# Greasy Grooves and Charged Edges: Designing a Binder for a DinB-like Protein

Our target is a DinB-like domain-containing protein from Chryseobacterium. The site is a chemical patchwork: oily side chains on several helices make a surface to bury against, but charged groups, histidines and tyrosines are mixed in. A binder must cover the oily part without stranding the polar groups or crowding the fit.

The binder is a 66-residue miniprotein. Each design below mutates the best one so far, which we call the incumbent. Both the structures and the rankings are computer predictions focused on the interface; nothing here has been measured in a lab.

Target sequence: METKSNDIEIIKYLVFSNYKVISMNIEGISNEEAMIFPNGEANCMNWILGHLIYVRNAFLNVLGKEPVWDNEKFSFYKRGETPLNRKDELISFEELKSYLNETQSQLESKLNSIESLEPTSINDISTLSLHEIYHSGQLGYLRRILGKPGAIK

Starting binder: DEDFEEEVDRLFERWRRLPPSDFSLADLAADFFAVLRDAEDFSDDDAYTLIEELARLLQKFGDQDI

Backbone model:
Amino acid sequence: METKSNDIEIIKYLVFSNYKVISMNIEGISNEEAMIFPNGEANCMNWILGHLIYVRNAFLNVLGKEPVWDNEKFSFYKRGETPLNRKDELISFEELKSYLNETQSQLESKLNSIESLEPTSINDISTLSLHEIYHSGQLGYLRRILGKPGAIK
Amino acid sequence: DEDFEEEVDRLFERWRRLPPSDFSLADLAADFFAVLRDAEDFSDDDAYTLIEELARLLQKFGDQDI
């Protein structure tokens, strides 16, 4: 597939829009609320946001940027892990929001400065963007369970 | 734009028919990117609605694929 001049704009559209939707879904959620496991076995909002940041480190790597944390130190945010036995090791929700903002700042700075990406990078970033959309849906669901008004009207 | 909405609708109909064992997130992403590539314009309102619809569709594939 030939790279087109508008591919960067599409990638920006996905990356910028995902951040806004994620931010809306976590607005007004306290650290205590973020630690609630609704079914006792489902992941809490803390884990989902931490997992998004864990995966965003791969995003940053694709773009030649440094990760915002050492994923080995926070391996309980890896796909398939659970924080149930490690709650005291979880990053506070306010710190997670700060890390999310840092990842977004790095992504926007890089994407605003380049004119093109290799086709394999486009595919990787598109896949990571759909991954974020999936988890943003989970955040929206958990937000409703916590009795909050919907973030998107 | 009418063409964009029709392309998105066709894409979502194809995905709804896929059994979870017959797809990958990368394949869906390539399909979605191709639809966006053919679009002439995007708006913030369209993005939020589209992302929410896509999020609901993706839930059928579960955490095993993420």
């Amino acid at each position: 597939m030939e790279t087109k001049s508008n591919d960067i704009e599409i990638i920006k559209y996905l990356v910028f829009s995902n951040y806004k939707v994620i931010s809306m879904n976590i607005e007004g959620i306290s650290n205590e609320e973020a630690m609630i496991f609704p079914n006792g076995e489902a992941n809490c909002m803390n884990w989902i946001l931490g997992h998004l940041i864990y995966v965003r480190n791969a995003f940053l790597n694709v773009l030649g940027k440094e990760p915002v944390w050492d994923n080995e130190k926070f391996s309980f945010y890896k796909r398939g892990e659970t924080p149930l036995n490690r709650k005291d090791e979880l990053i506070s929700f306010e710190e997670l929001k700060s890390y999310l903002n840092e990842t977004q700042s790095q992504l926007e700075s890089k994407l605003n400065s380049i004119e093109s990406l290799e086709p394999t990078s486009i595919n990787d970033i598109s896949t990571l963007s759909l991954h974020e959309i999936y988890h943003s849906g989970q955040l929206g669901y958990l937000r409703r369970i916590l009795g909050k008004p919907g973030a998107i009207k | 734009d009418e063409d964009f909405e029709e392309e998105v609708d066709r894409l979502f109909e194809r995905w709804r028919r896929l059994p979870p064992s017959d797809f990958s997130l990368a394949d869906l992403a390539a399909d979605f990117f191709a639809v966006l590539r053919d679009a002439e314009d995007f708006s913030d309102d369209d993005a939020y609605t589209l992302i929410e619809e896509l999020a609901r569709l993706l839930q059928k594939f579960g955490d095993q694929d993420i």

## 1. F33V

Problem: Binder F33, on helix 2, packs on target D7, I10, I11 and I122, a mostly oily pocket with an acid at its rim. The mutation F33V keeps the side chain oily but makes it much smaller. Does the pocket need the bulk?

Solution: The design is predicted to bind about as well as the incumbent, which stays in place. V33 packs only on I10, and binder R37 loses its hydrogen bond to the backbone of target E2. Staying oily may partly make up for the lost size.

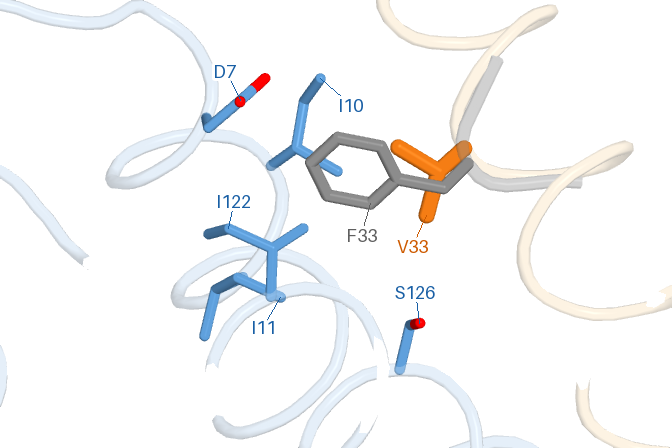
Close-up of F33V, with the old side chain in gray, the new one in orange and target residues D7, I10, I11, I122 and S126 in blue. In every panel, a dashed line is a polar contact in that particular model; the text follows the consensus of the predictions, so the two can differ.

## 2. A29G and Y48F

Problem: Two mutations each trim a little. A29G removes a methyl group that packs on target S126 and T127; Y48F removes a hydroxyl from a ring that packs on K20 and V21. Can the interface spare them?

Solution: This design is predicted to bind worse, so the incumbent stays. F48 still packs on K20 and V21, while G29 only grazes S126 and L130. The lost methyl contact is a plausible cause, but the paired mutations can't be judged separately.

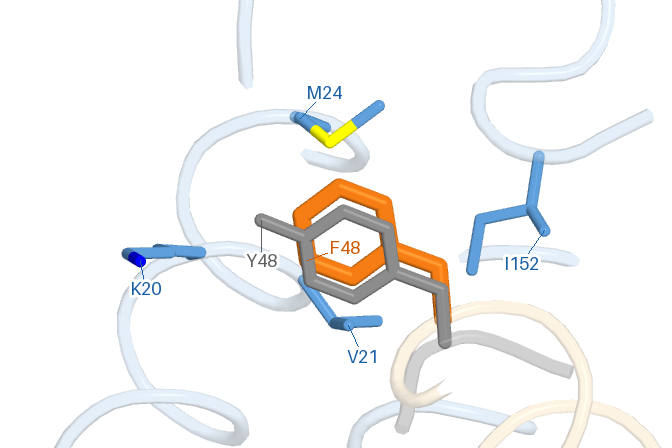
Close-up of Y48F beside target residues K20, V21, M24 and I152.

## 3. R37S and G62W

Problem: Binder R37 forms a salt bridge with target D7, hydrogen-bonds to the backbone of E2 and packs on M1, K4 and I10, though its positive charge also sits near that of K4. R37S swaps it for a short, neutral side chain. G62W puts a large ring in a loop where glycine just touches Y134. Is that a good trade?

Solution: The calculation disfavors it, and the incumbent is kept. S37 makes only slight contact with N6 and I10, and W62 finds no lasting partner on the target. Losing the charge pair with D7 probably hurts, though W62 may contribute too.

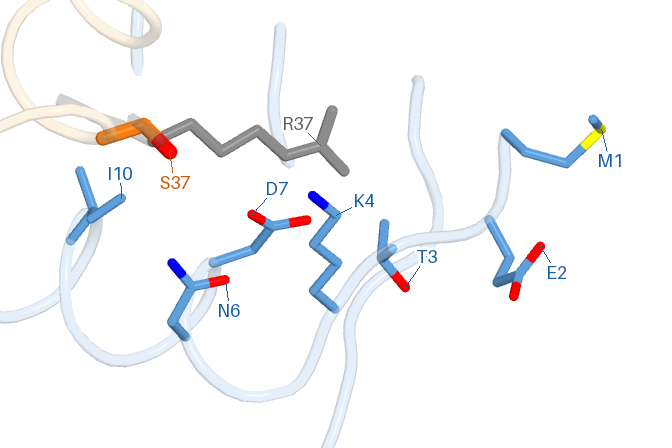
Close-up of R37S near target residues M1, E2, T3, K4, N6, D7 and I10.

## 4. L58F

Problem: Binder L58, on helix 3, packs on target L130, I133 and Y134. The mutation L58F offers a larger, flat ring. Does an aromatic side chain suit this oily spot?

Solution: Predicted affinity falls, and the incumbent remains. F58 packs only on Y134, and neighboring Q59 loses both its packing on Y134 and its hydrogen bond to that residue's backbone. The likely reason is that the bulkier ring fits less well than leucine.

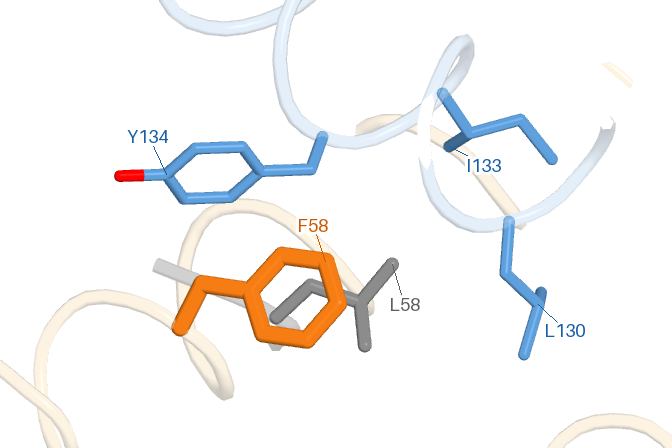
Close-up of L58F with target residues L130, I133 and Y134.

## 5. I51L

Problem: Binder I51 packs on target S17, V21 and I133. The mutation I51L keeps the same number of carbons but moves the branch point. Does shape matter here when size and oiliness don't change?

Solution: Hardly, by this prediction: the design ranks level with the incumbent, which is retained. L51 still packs on S17 and I133 but loses V21. The close match in size and polarity probably explains the small effect.

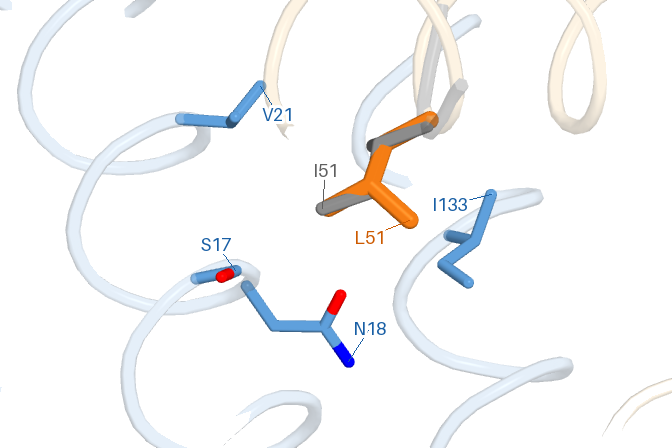
Close-up of I51L beside target residues S17, N18, V21 and I133.

## 6. R37L

Problem: Back to R37, with its salt bridge to target D7 and its uneasy closeness to K4. The mutation R37L, made alone, removes the charge but keeps a sizable oily side chain. Can packing replace the charge?

Solution: The design ranks far lower, so R37 stays in the incumbent. L37 does pack on N6 and I10, but it can't pair with the negative charge of D7, which is the likeliest reason for the drop. This fits the poor showing of R37S in design 3.

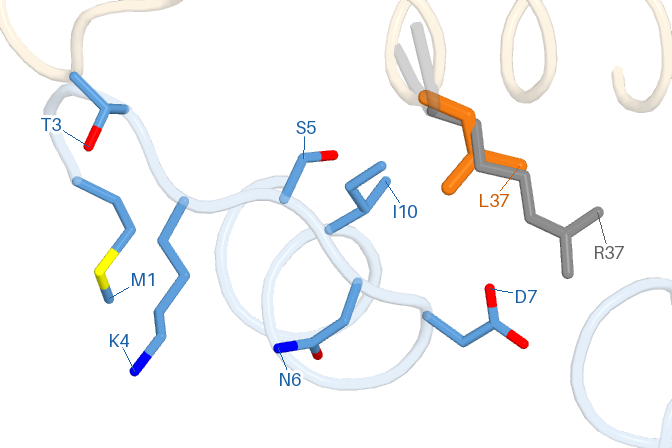
Close-up of R37L near target residues M1, T3, K4, S5, N6, D7 and I10.

## 7. A30N

Problem: Binder A30, on helix 2, has no steady contact with the target. The mutation A30N adds a polar side chain that could reach for one. Is an idle position free to change?

Solution: Not here: the mutation is predicted to weaken binding, and the incumbent holds. N30 merely grazes target N123, while R37 loses its hydrogen bond to the backbone of E2 and its closeness to K4. These changes don't clearly explain the result.

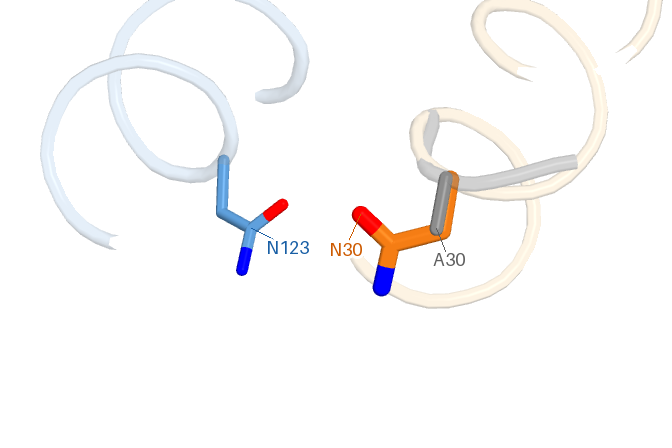
Close-up of A30N and target residue N123.

## 8. L28R and F42R

Problem: Two oily binder residues become positively charged. L28 only brushes target L130, whereas F42, in a loop, packs on I10 and Y13. What happens when L28R and F42R arrive together?

Solution: The pair is favored by the calculation and becomes the new incumbent. That is surprising from the contacts alone: R28 still only brushes L130, R42 has no steady partner, and R37 again loses its hydrogen bond to the backbone of E2. The contacts don't explain the gain, and it can't be divided between the two mutations.

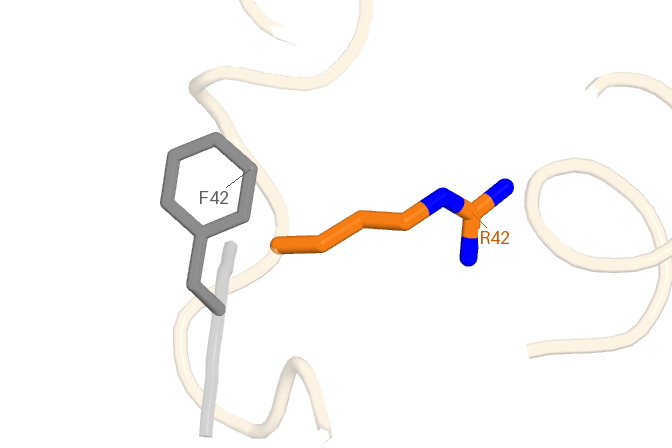
Close-up of F42R, with the old binder laid onto the new pose and no target residue near enough to be drawn.

## 9. D44E

Problem: Binder D44 sits in the loop before helix 3, without steady target contact. The mutation D44E keeps the negative charge and lengthens the side chain slightly. Can so mild a change matter?

Solution: It is predicted to strengthen binding, and the design takes over as incumbent, now carrying R28, R42 and E44. E44 makes no steady target contact either, so the interface offers no explanation.

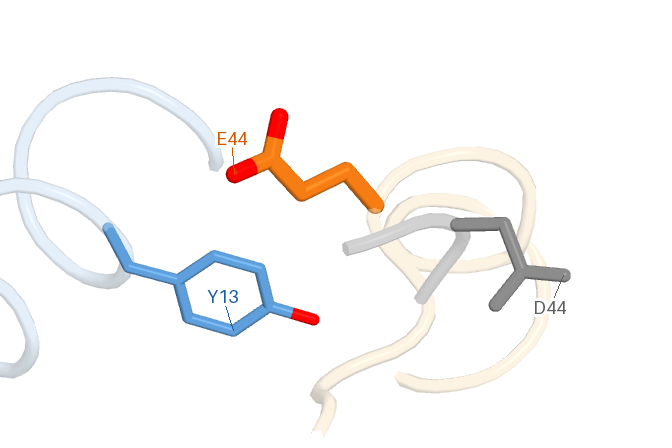
Close-up of D44E, with the old binder laid onto the new pose and target residue Y13 shown.

## 10. F33Y

Problem: F33 still packs on target D7, I10, I11 and I122. The mutation F33Y keeps the ring and adds a hydroxyl, with D7 close enough to bond. Is a polar group welcome in this pocket?

Solution: Predicted affinity falls sharply, and the incumbent stays. Y33 does gain a hydrogen bond to D7, but it no longer packs on I11. Elsewhere, D63 loses hydrogen bonds to Y134 and Q138. Putting a polar group in a largely oily pocket probably costs more than the new bond returns; the smaller but oily V33 was tolerated in the starting design.

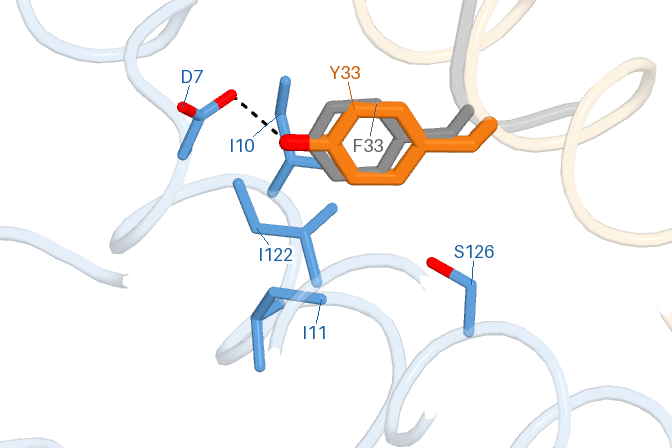
Close-up of F33Y with target residues D7, I10, I11, I122 and S126.

## 11. A29L and A47V

Problem: Two small binder residues grow. A29 packs on target S126, T127 and L130, and A47 packs on Y13. Do A29L and A47V fill gaps, or are the gaps already full?

Solution: The design is predicted to bind far worse, and the incumbent is kept. The model no longer settles on a trustworthy arrangement of the two proteins, so new contacts can't be read. Crowding by the larger side chains is a reasonable guess, with either one or both to blame.

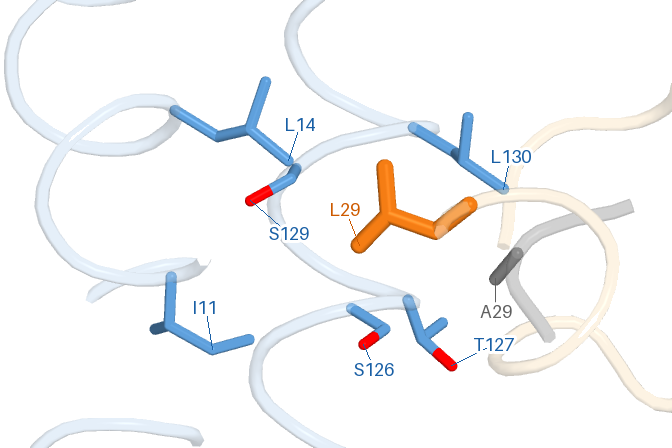
Close-up of A29L near target residues I11, L14, S126, T127, S129 and L130.

## 12. Q64V and I66F

Problem: At the binder's tail, the backbones of Q64 and I66 both hydrogen-bond to target R79, and the I66 side chain packs on H131 and Y134. Q64V makes one residue oily; I66F gives the other a ring. Does a greasier tail hold better?

Solution: It ranks far below the incumbent, which remains. V64 packs on Y134 and F66 on V55, T127 and H131, while D65 gains hydrogen bonds to H51, H131 and H135. But both backbone bonds to R79 disappear, as do D63's bonds to Y134. The lost polar contacts may outweigh the new ones, though the two mutations aren't separated here.

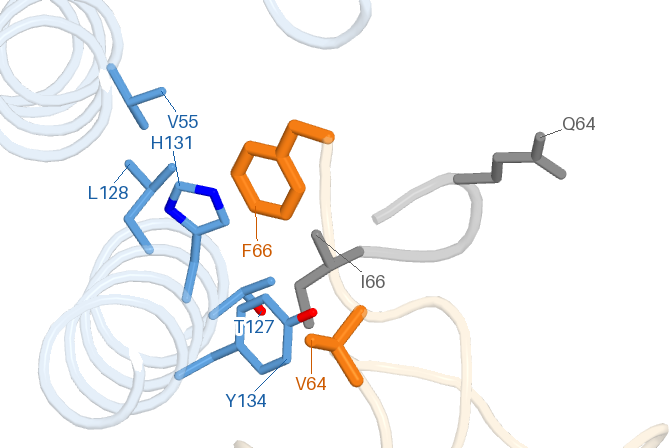
Close-up of Q64V and I66F, with the old binder laid onto the new pose and target residues V55, T127, L128, H131 and Y134 shown.

## 13. E52M and Q64Y

Problem: Binder E52 packs on target I152, an oily partner for a charged residue, and Q64 bonds to R79 through its backbone. E52M offers I152 an oily side chain; Q64Y adds a ring at the tail. Is like with like an improvement?

Solution: The calculation strongly disfavors the pair, so the incumbent stays. Again the predicted complex is too uncertain to read contacts from, and neither the cause nor the responsible mutation can be identified.

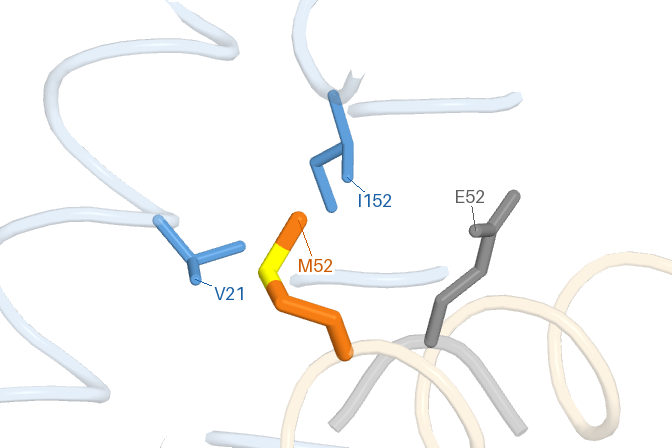
Close-up of E52M, laid onto the earlier design's pose, with target residues V21 and I152.

## 14. L25F and L50T

Problem: Binder L25 packs on target T127, L130 and H131, while L50 lightly touches Y13. L25F enlarges the first; L50T makes the second smaller and more polar. Can the interface absorb both?

Solution: This design is predicted to bind much worse, leaving the incumbent unchanged. F25 keeps all three partners, T50 has no steady one, and D63 loses its hydrogen bond to Q138. These modest changes don't account for so large a drop, nor do they show which mutation matters more.

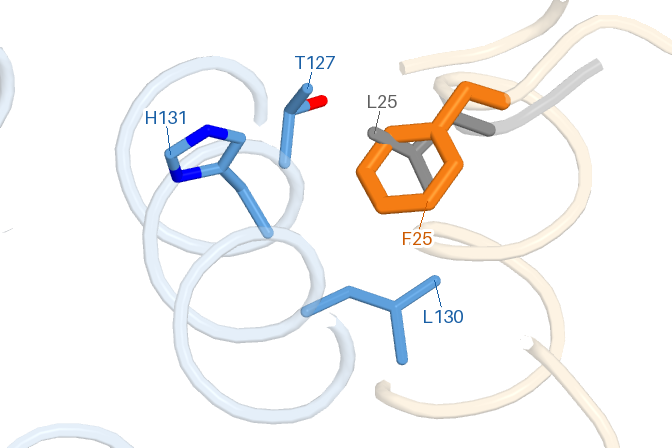
Close-up of L25F beside target residues T127, L130 and H131.

## 15. R28F and G62M

Problem: Binder R28 and G62 barely touch target L130 and Y134. R28F and G62M replace them with large oily side chains that could reach further. Does more contact mean better binding?

Solution: Not in this model: the design ranks far lower, and the incumbent survives. F28 packs on L130 and M62 on Y134, as hoped for from oily groups, but W15 loses L130, F32 loses L14 and L36 loses Y13. The added bulk may disturb packing that already works, with the two mutations' shares unknown.

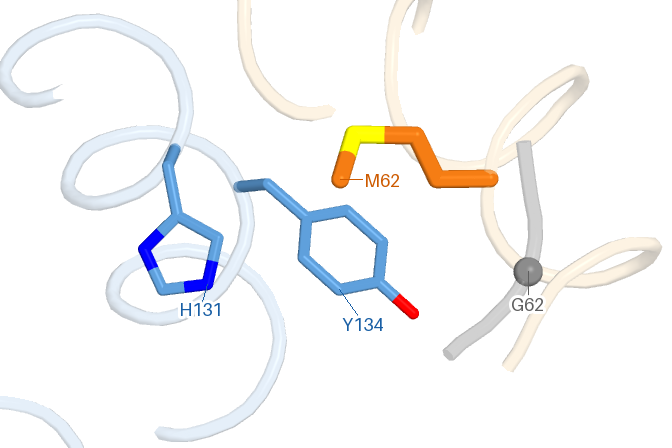
Close-up of G62M with target residues H131 and Y134.

## 16. I66F

Problem: I66F returns, this time alone. The incumbent's I66 packs on target H131 and Y134, with its backbone bonded to R79. Is the ring acceptable when Q64 is left as it is?

Solution: It is not favored: predicted affinity drops sharply, and the incumbent stands. F66 keeps all of I66's contacts, and the backbones of S43 and A47 even gain hydrogen bonds to Y13, but L25 loses H131 and L36 loses Y13. A bulkier ring may shift its surroundings. So I66F alone is enough to sink a design, and the effect of Q64V in design 12 stays unknown.

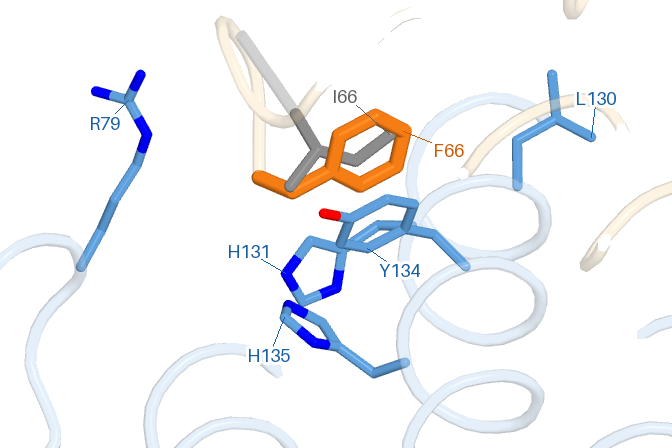
Close-up of I66F near target residues R79, L130, H131, Y134 and H135.

## The final design

The best design overall is the one from design 9, with L28R, F42R and D44E. It is predicted to bind far better than the starting binder, and its modelled interface is confident.

Final binder: DEDFEEEVDRLFERWRRLPPSDFSLADRAADFFAVLRDAEDRSEDDAYTLIEELARLLQKFGDQDI

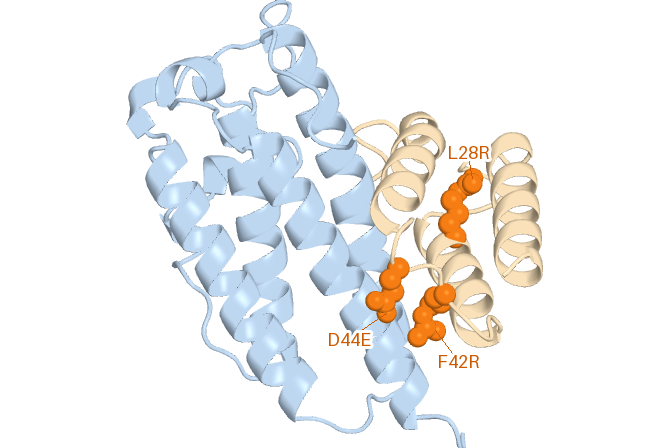
The whole final complex, with the target in pale blue, the binder in pale orange and the side chains that differ from the start as orange spheres.

## What this target wants from a binder

The predictions favor an oily core on binder helices 2 and 3. L25, F32, F33 and L36 cover target residues such as I10, L14 and L130, while I51, L54, A55 and L58 gather around I133. Position 33 should stay oily: valine is tolerated, but tyrosine is strongly disfavored. Position 51 accepts leucine or isoleucine, while 58 prefers leucine to phenylalanine.

Position 37 wants a positive charge facing target D7; both replacements rank lower, and the clean test, R37L, does so by a wide margin. At the tail, isoleucine at 66 is clearly preferred to phenylalanine, beside backbone hydrogen bonds to R79.

Other lessons are less certain. Alanine looks best at 29, since both smaller and larger replacements sit in losing designs, but always with a second mutation. Arginines at 28 and 42 help as a pair, and E44 helps alone, for reasons the contacts don't reveal. Large side chains at 62 appear only in losing pairs.

Above all, avoid judging a mutation by the contacts it adds. Y33 gains a hydrogen bond and F28 and M62 gain packing, yet their designs rank far lower. The predictions favor keeping the oily core snug and the charge facing D7, then testing small changes at the edges.